# Recognition of a GIY-YIG nuclease family protein by a minibinder

The target was a GIY-YIG nuclease family protein from Gammaproteobacteria.

Target sequence: MTRRKANQYFHVYILVSQSAESVVKVGKANNLSRTRSLARMGYAGRHDWSHIASFPMNSNHEALALESLVIAKLSNQGYKLPRMSWTNLINGKPSYADECFSCSAEHAITVANEMASLIEQHI

Starting binder sequence: SMKKKLSRFKKALKNFTNGNLSEEDVEKVTKALENAVEFGGVSEEFIEVAAEQFEGEAAEKKKKKKKQ

Folding the sequences together gives this model.
């Protein structure tokens, strides 16, 4: 029973890349393989994405709400980076990166913890 | 009503963004909250708590500690 649920974890993740300058990515996924996929694709032109934190939620809707609130709060604080064009190295196609932030990983984790706690207090 | 709470949240978010979020992004965040209440089991009161977070931060800055 528990093994079959590994690919159905609804969670918000925080990744960091520290190539030239530190960049944080916030996203939502239904499994934990997303980090490797993004690094292999060269998301936002970077290959060194590291998984820093994961915030599991009870449903896809709650995970989306958490992701949205974290993105909104970091954006309101002035950390949102402009949309970045990049080339997906697996399929050769151009793509965009929209959910990247210039804050520290610790700050992004703090914001995500705060928003997750608020959601959980009202379930 | 839930629509009134969502309208309050959207207004709070717009006032706070100061151009950091587009109108489309504000709508997406608001819809995500609506869906979490409608389908995800989150109470409607969460919408007001979220709105108050953004309203309180803005009001705190403008009020310069009026109470002294």
């Amino acid at each position: 029973m528990t093994r079959r649920k590994a690919n159905q974890y609804f969670h918000v993740y925080i990744l960091v890349s520290q190539s030239a300058e530190s960049v944080v990515k916030v996203g939502k996924a239904n499994n934990l393989s997303r980090t490797r996929s993004l690094a292999r694709m060269g998301y936002a032109g970077r290959h060194d994405w590291s998984h820093i934190a994961s915030f599991p939620m009870n449903s896809n809707h709650e995970a989306l709400a958490l992701e949205s609130l974290v993105i909104a709060k970091l954006s309101n604080q002035g950390y949102k980076l402009p949309r970045m064009s990049w080339t997906n190295l697996i399929n050769g196609k151009p793509s965009y990166a929209d959910e990247c932030f210039s804050c520290s990983a610790e700050h992004a984790i703090t914001v995500a913890n705060e928003m997750a706690s608020l959601i959980e207090q009202h379930i | 009503s839930m629509k009134k709470k969502l309208s309050r949240f959207k207004k709070a978010l717009k006032n706070f963004t100061n151009g950091n979020l587009s109108e489309e992004d504000v709508e997406k965040v608001t819809k995500a909250l609506e869906n979490a209440v409608e389908f995800g089991g989150v109470s409607e009161e969460f919408i007001e708590v979220a709105a108050e977070q953004f309203e309180g931060e803005a009001a705190e800055k403008k009020k310069k500690k009026k109470k002294q």

All structures and outcomes here came from computational prediction, and none was measured in an experiment.

## The binder's second helix and the interface margins

After F39→I, the binder was predicted to hold the target far more loosely than the reference (the best design so far, here the starting sequence). F39, at the end of the binder's second helix, had rested against target H61. With isoleucine, the complex could not be modelled with confidence. A side chain branched close to the backbone may have suited this helix end poorly.

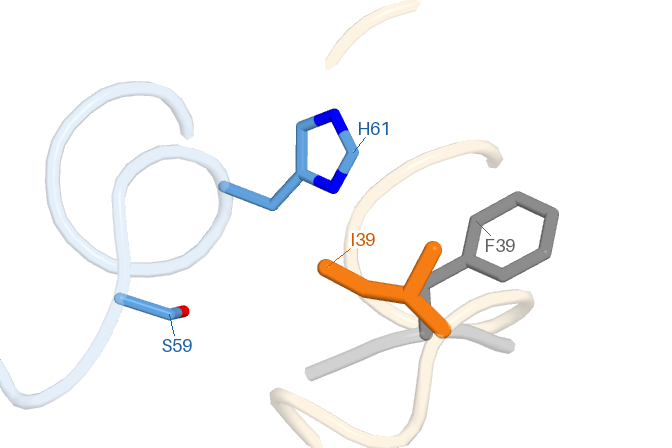
F39→I beside target S59 and H61, with the old side chain gray, the new one orange and target residues blue. Here and below, any dashes link polar atoms that lie close in one sampled model; the text follows the consensus of the predictions, so the two can differ.

Judged against the reference, the N20→D design's predicted hold was looser. N20, in a binder loop, had lain against target S75 and hydrogen-bonded to its backbone. Aspartate only grazed target S75, G78 and K80. Unlike an amide, a carboxylate cannot donate a hydrogen bond, which may have mattered in this setting.

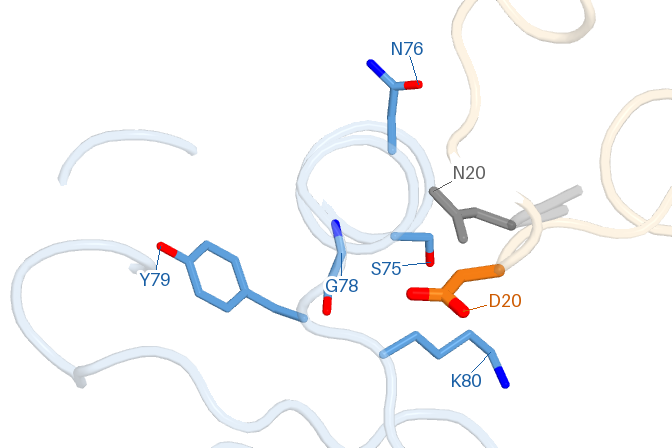
N20→D near target S75, N76, G78, Y79 and K80.

With E60→A, predicted binding stayed about level with the reference. Neither side chain made a lasting target contact from this position in the binder's third helix, so the charge appeared dispensable.

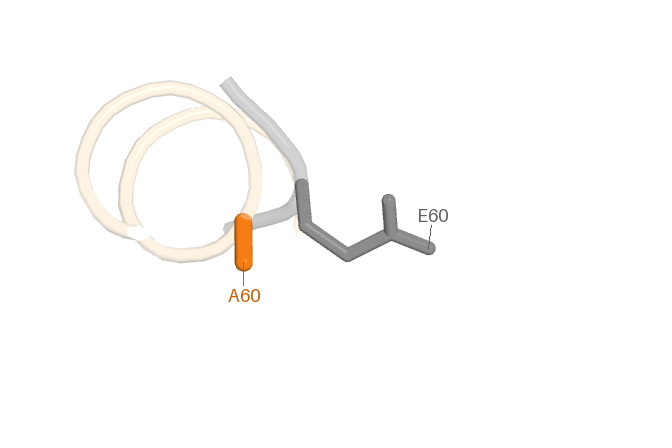
E60→A, with no target residue near enough to be drawn.

N20→L was expected to leave the binder less tightly bound. Leucine merely brushed target S75 and N76, and the hydrogen bond to the S75 backbone disappeared. As with aspartate, the loss of a donor was a plausible cause, and nonpolar surface did not appear to compensate.

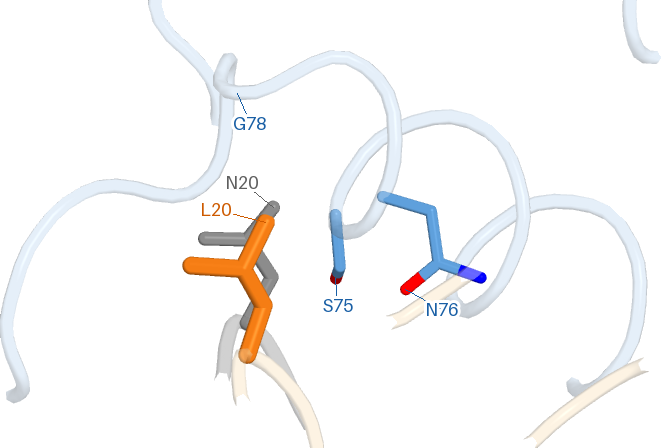
N20→L near target S75, N76 and G78.

## The loop between the binder's second and third helices

The S43→K design came out tighter than the reference in the prediction. Binder S43 had formed a backbone-to-backbone hydrogen bond with target H122. Lysine kept that bond and also lay against target H122 and I123, probably because its long methylene chain offered surface that serine lacked. This design became the reference.

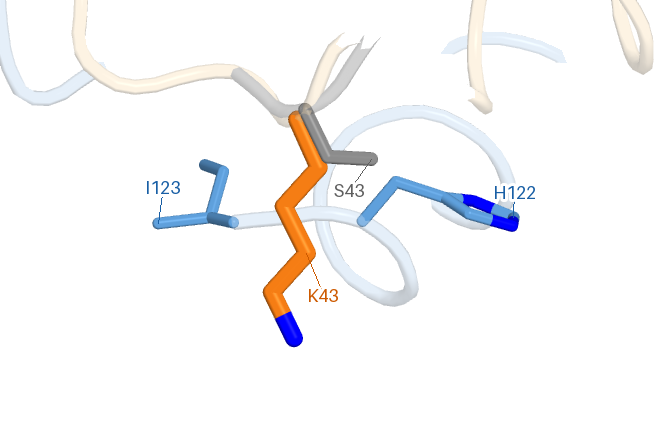
S43→K against target H122 and I123.

For K43→Y, the prediction was much worse binding. Tyrosine retained the backbone bond to target H122 and touched H122 and I123 as lysine had, so the contacts did not explain the loss. K43 stayed.

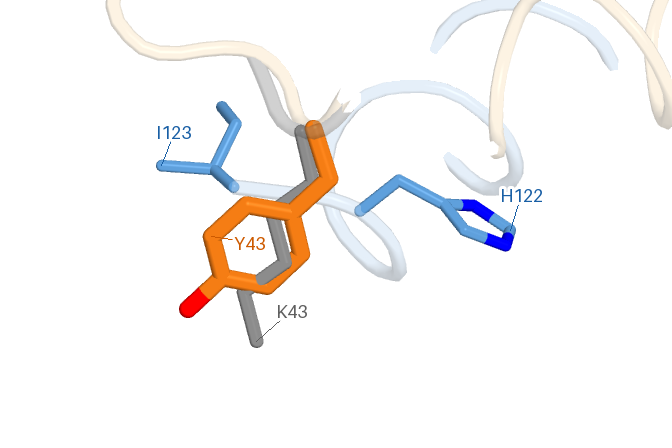
K43→Y against target H122 and I123.

After G40→S, the modelled binder held on about as tightly as the reference. The loop glycine had only skimmed target S59 and H61, whereas serine settled against target E62. Elsewhere, binder E57 gained packing against target K73, while binder K43 lost target I123. The exchange brought no evident benefit, and G40 was retained.

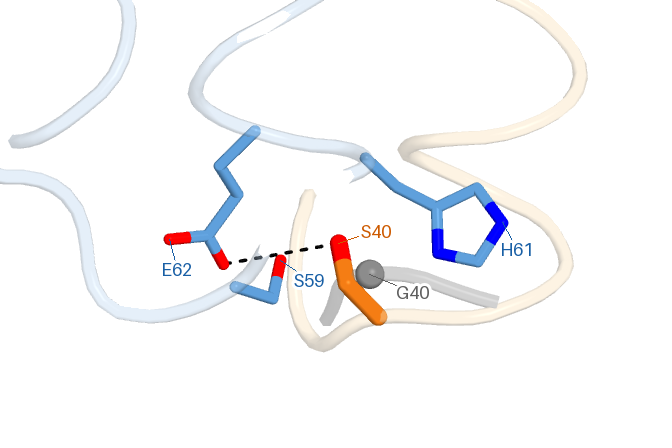
G40→S near target S59, H61 and E62.

## Along the target helix from L64 to N76

Compared with the reference, the A32→L design had a looser computed hold. Both residues touched target L64 from the binder's second helix. With leucine, neighbouring binder L33 lost its contact with target L69, although binder E57 gained a hydrogen bond to target Q77. Leucine may have shifted the local fit without finding a new partner of its own.

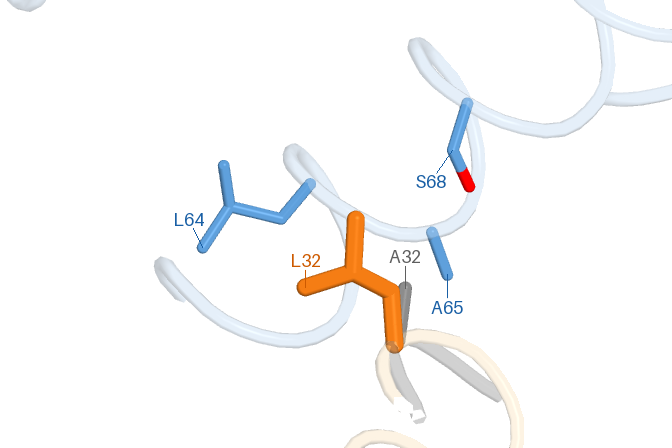
A32→L facing target L64, A65 and S68.

When N20→D was made again, now alongside K43, predicted binding was essentially unchanged. In this reference, binder N20 bonded to the backbone of target N76 rather than S75. Aspartate made only glancing contacts with target S75, N76, G78 and K80, while binder E57 gained packing against target K73. The value of the amide thus seemed to depend on its context. N20 was kept.

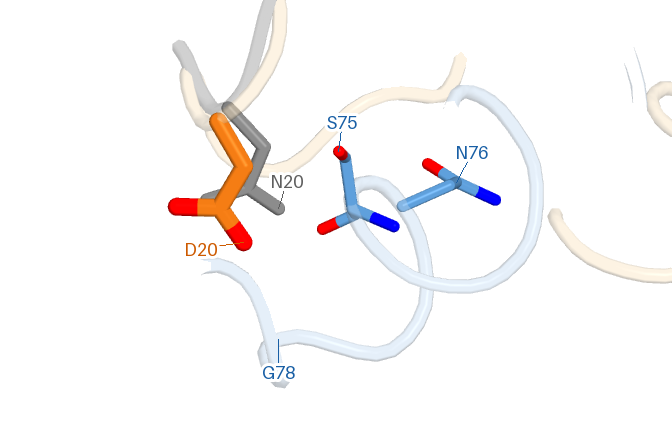
N20→D near target S75, N76 and G78.

## The nonpolar patch around target L69 and its borders

F46→V was predicted to leave the binder far less tightly bound. From the binder's third helix, F46 had spanned target L69, L118, I119 and H122, bridging two target helices. Valine reached only L118 and H122. Binder Q53 also lost target L118, and the bond from binder N20 moved back to target S75. Valine was probably too short to fill the space that the ring had occupied.

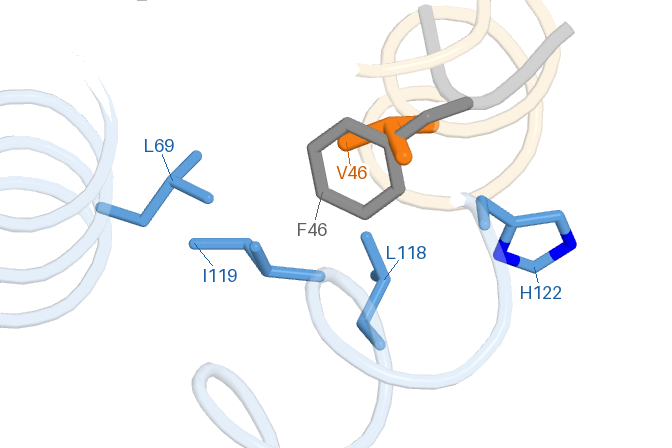
F46→V among target L69, L118, I119 and H122.

The computed outcome for A50→I was a tighter binder. Alanine, one helical turn from binder F46, had made no persistent target contact. Isoleucine reached target L69 and M115, plausibly burying more of the same nonpolar patch. Binder F16 also gained target K73, the backbone of binder G41 bonded to target E62, and binder N20 switched from target N76 to S75. Binder L33 and Q53 lost target L69 and L118, respectively. The new reference carried K43 and I50.

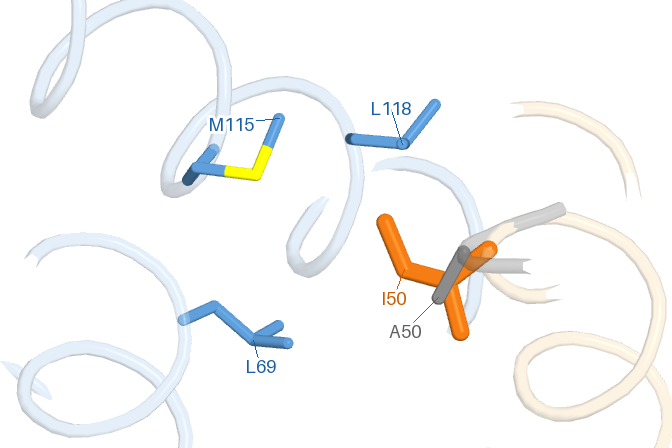
A50→I facing target L69, M115 and L118.

For V29→K together with A32→H, the prediction was better binding. In the binder's second helix, V29 had touched target S68, and the longer lysine extended to I71 as well. H32 kept alanine's contact with target L64 and added a hydrogen bond to S68, which the leucine tried earlier could not have supplied.

Binder F16 and T17 gained target A72, and the F16 backbone bonded to target N76. Binder N20, L21 and V49 lost packing against target S75, A72 and L118, respectively. Neither replacement was tested alone, so the credit belonged to the pair, and both entered the reference.

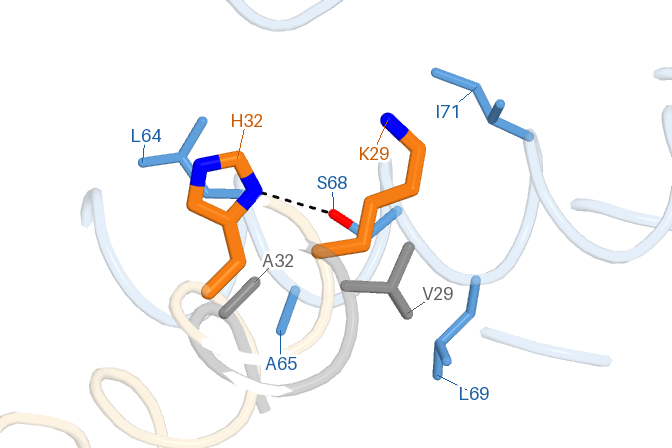
V29→K and A32→H along target L64, A65, S68, L69 and I71.

After F9→H and A36→G, the binder was expected to hold on far more loosely than the reference. F9, in the binder's first helix, had leaned on target L69, whereas histidine found no steady partner. A36, in the second helix, had lightly touched target H61, E62 and A65, and glycine grazed only H61. Binder F16 lost target A72, and binder F54 lost target L69. Reduced nonpolar cover, a helix loosened by glycine, or both could have been responsible.

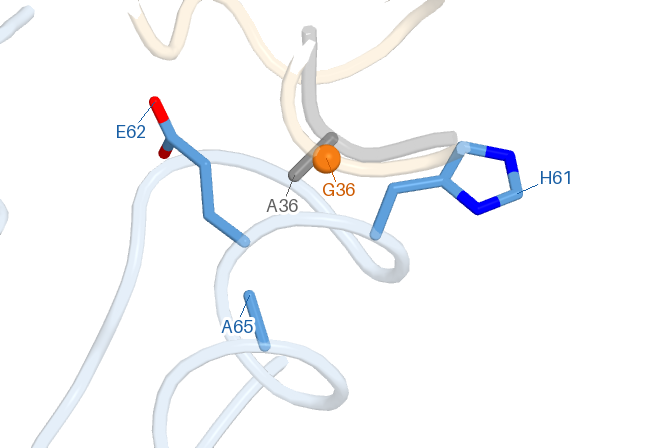
A36→G near target H61, E62 and A65.

## The flanks at target H61, A72 and H122

Judged against the reference, the design with T17→L and F39→S had a predicted hold neither firmer nor looser. Binder position 17, in the first helix, still met target A72, and position 39 still met target H61. Binder N20 and L21 gained packing against target S75, and binder A36 against H61. Binder F9 lost target L69, F16 lost target A72, and G41 lost its bond to target E62. The two replacements may have offset each other, and neither was kept.

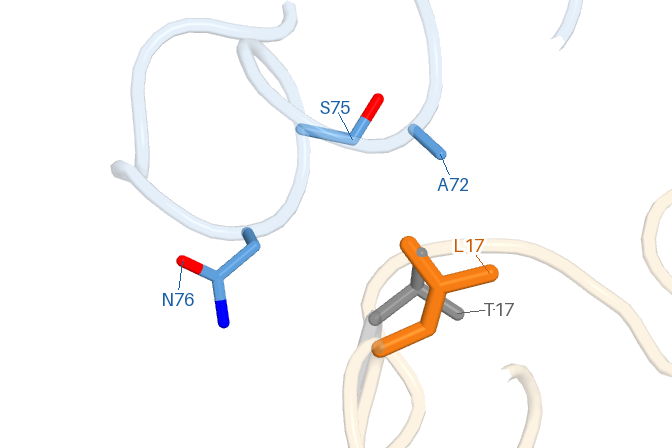
T17→L near target A72, S75 and N76.

With F39→L, modelled binding remained about the same. Leucine took over the contact with target H61, suggesting that an aromatic ring was unnecessary there. The contrast with isoleucine could have reflected where the side chain branched, although the reference had also changed since that design. F39 stayed.

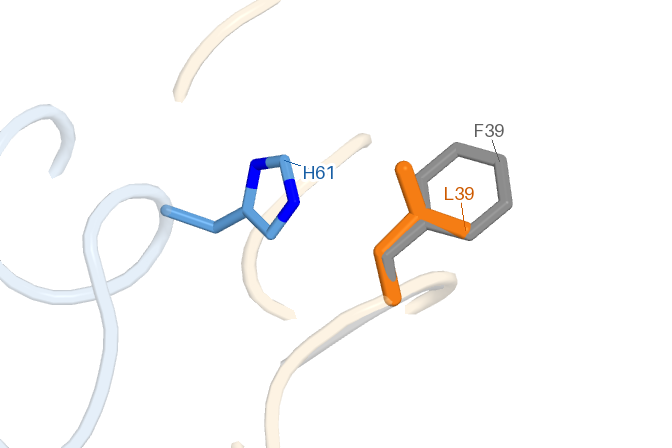
F39→L beside target H61.

V49→T was expected to leave the binder about as tightly bound as before. Threonine, similar to valine in shape, preserved the contact from the binder's third helix to target H122, although binder V42 lost target I119 and I123. The hydroxyl appeared tolerable, but the replacement was not carried forward.

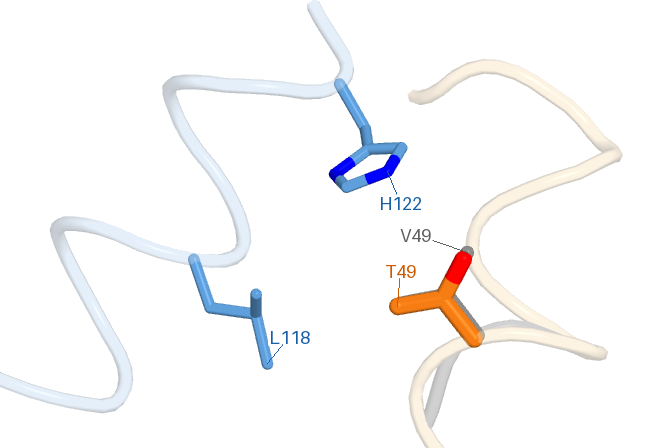
V49→T near target L118 and H122.

The F16→W design was computed to be looser than the reference. Both rings, in the binder's first helix, lay against target A72, K73 and N76, but with tryptophan the backbone hydrogen bond to N76 was absent. Binder T17 lost target A72 and binder F54 lost target K73, while binder N20 and L21 gained packing against target S75 and A72, respectively. The larger ring may have displaced the surrounding backbone.

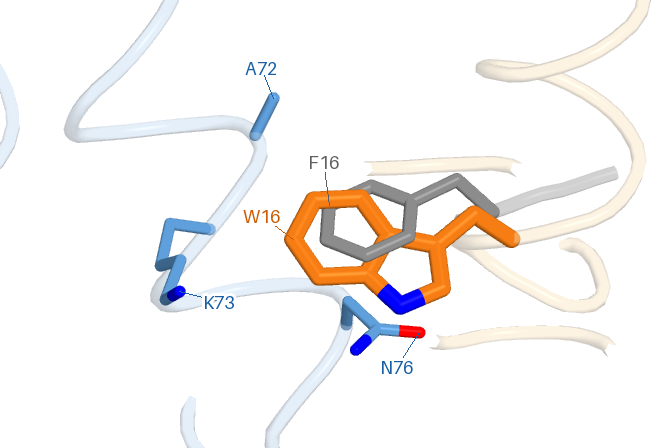
F16→W against target A72, K73 and N76.

## Around target I119

For V42→L, the prediction was no appreciable change. This binder loop residue kept target I119 and exchanged I123 for H122, while binder A36 gained target H61 and E62. Either aliphatic side chain seemed to serve, and valine remained.

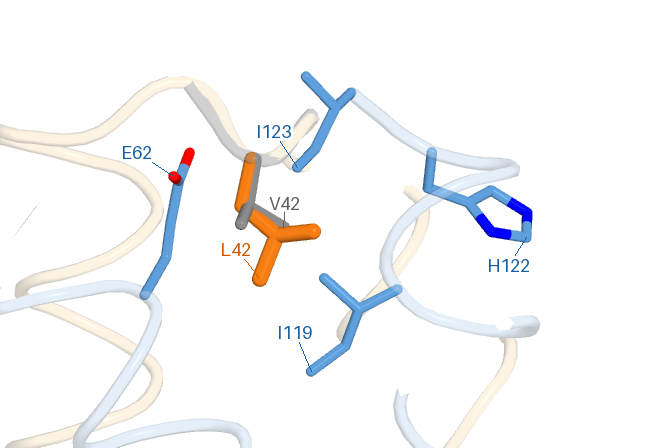
V42→L among target E62, I119, H122 and I123.

After F46→D, the binder was predicted to hold the target far more loosely than the reference. Phenylalanine had nestled among target L69, L118, I119 and H122, whereas aspartate yielded no reliable bound arrangement. Like valine, it lacked the ring's reach, and burying its charge in this largely nonpolar patch would presumably have added a further cost.

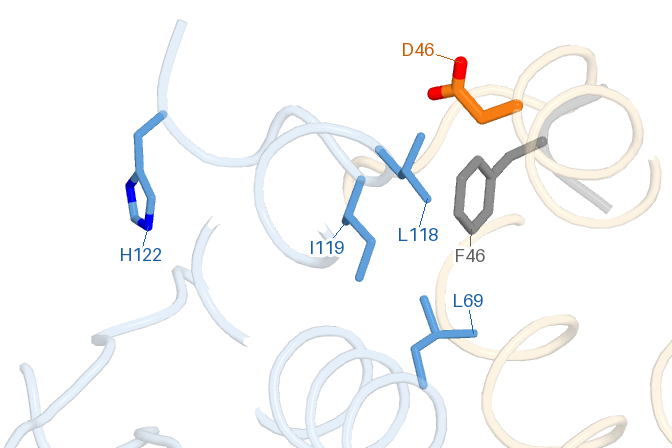
F46→D among target L69, L118, I119 and H122.

## The interface as a whole

The best design combined V29→K, A32→H, S43→K and A50→I. Its interface was modelled with confidence, and its predicted binding was far better than that of the starting binder.

Final binder sequence: SMKKKLSRFKKALKNFTNGNLSEEDVEKKTKHLENAVEFGGVKEEFIEVIAEQFEGEAAEKKKKKKKQ

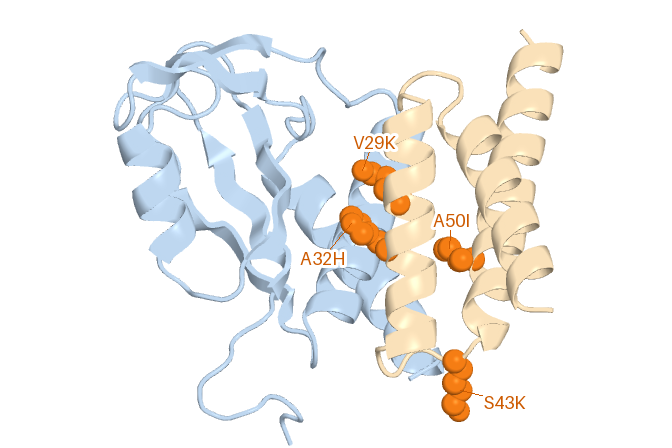
The final complex, with the target pale blue, the binder pale orange and the side chains that differ from the start as orange spheres.

The predictions favored a binder that covered target L69 and the adjoining L118 and I119 with substantial nonpolar side chains. Binder F46 and I50 had the clearest support, with F9 and F54 also meeting L69. Around this core, they favored phenylalanine at binder position 16, the long K29 paired with the hydrogen-bonding H32 near target S68, and lysine at 43, whose backbone bonded to target H122. Asparagine at 20 was the safest of the residues tried there, although its advantage depended on context.

The replacements to avoid, by the same predictions, were a small or charged residue at binder position 46, tryptophan at 16, leucine at 20 or 32, isoleucine at 39, tyrosine at 43, and H9 combined with G36. Leucine at 39 or 42, serine at 40, threonine at 49 and alanine at 60 were each tolerated without predicted gain.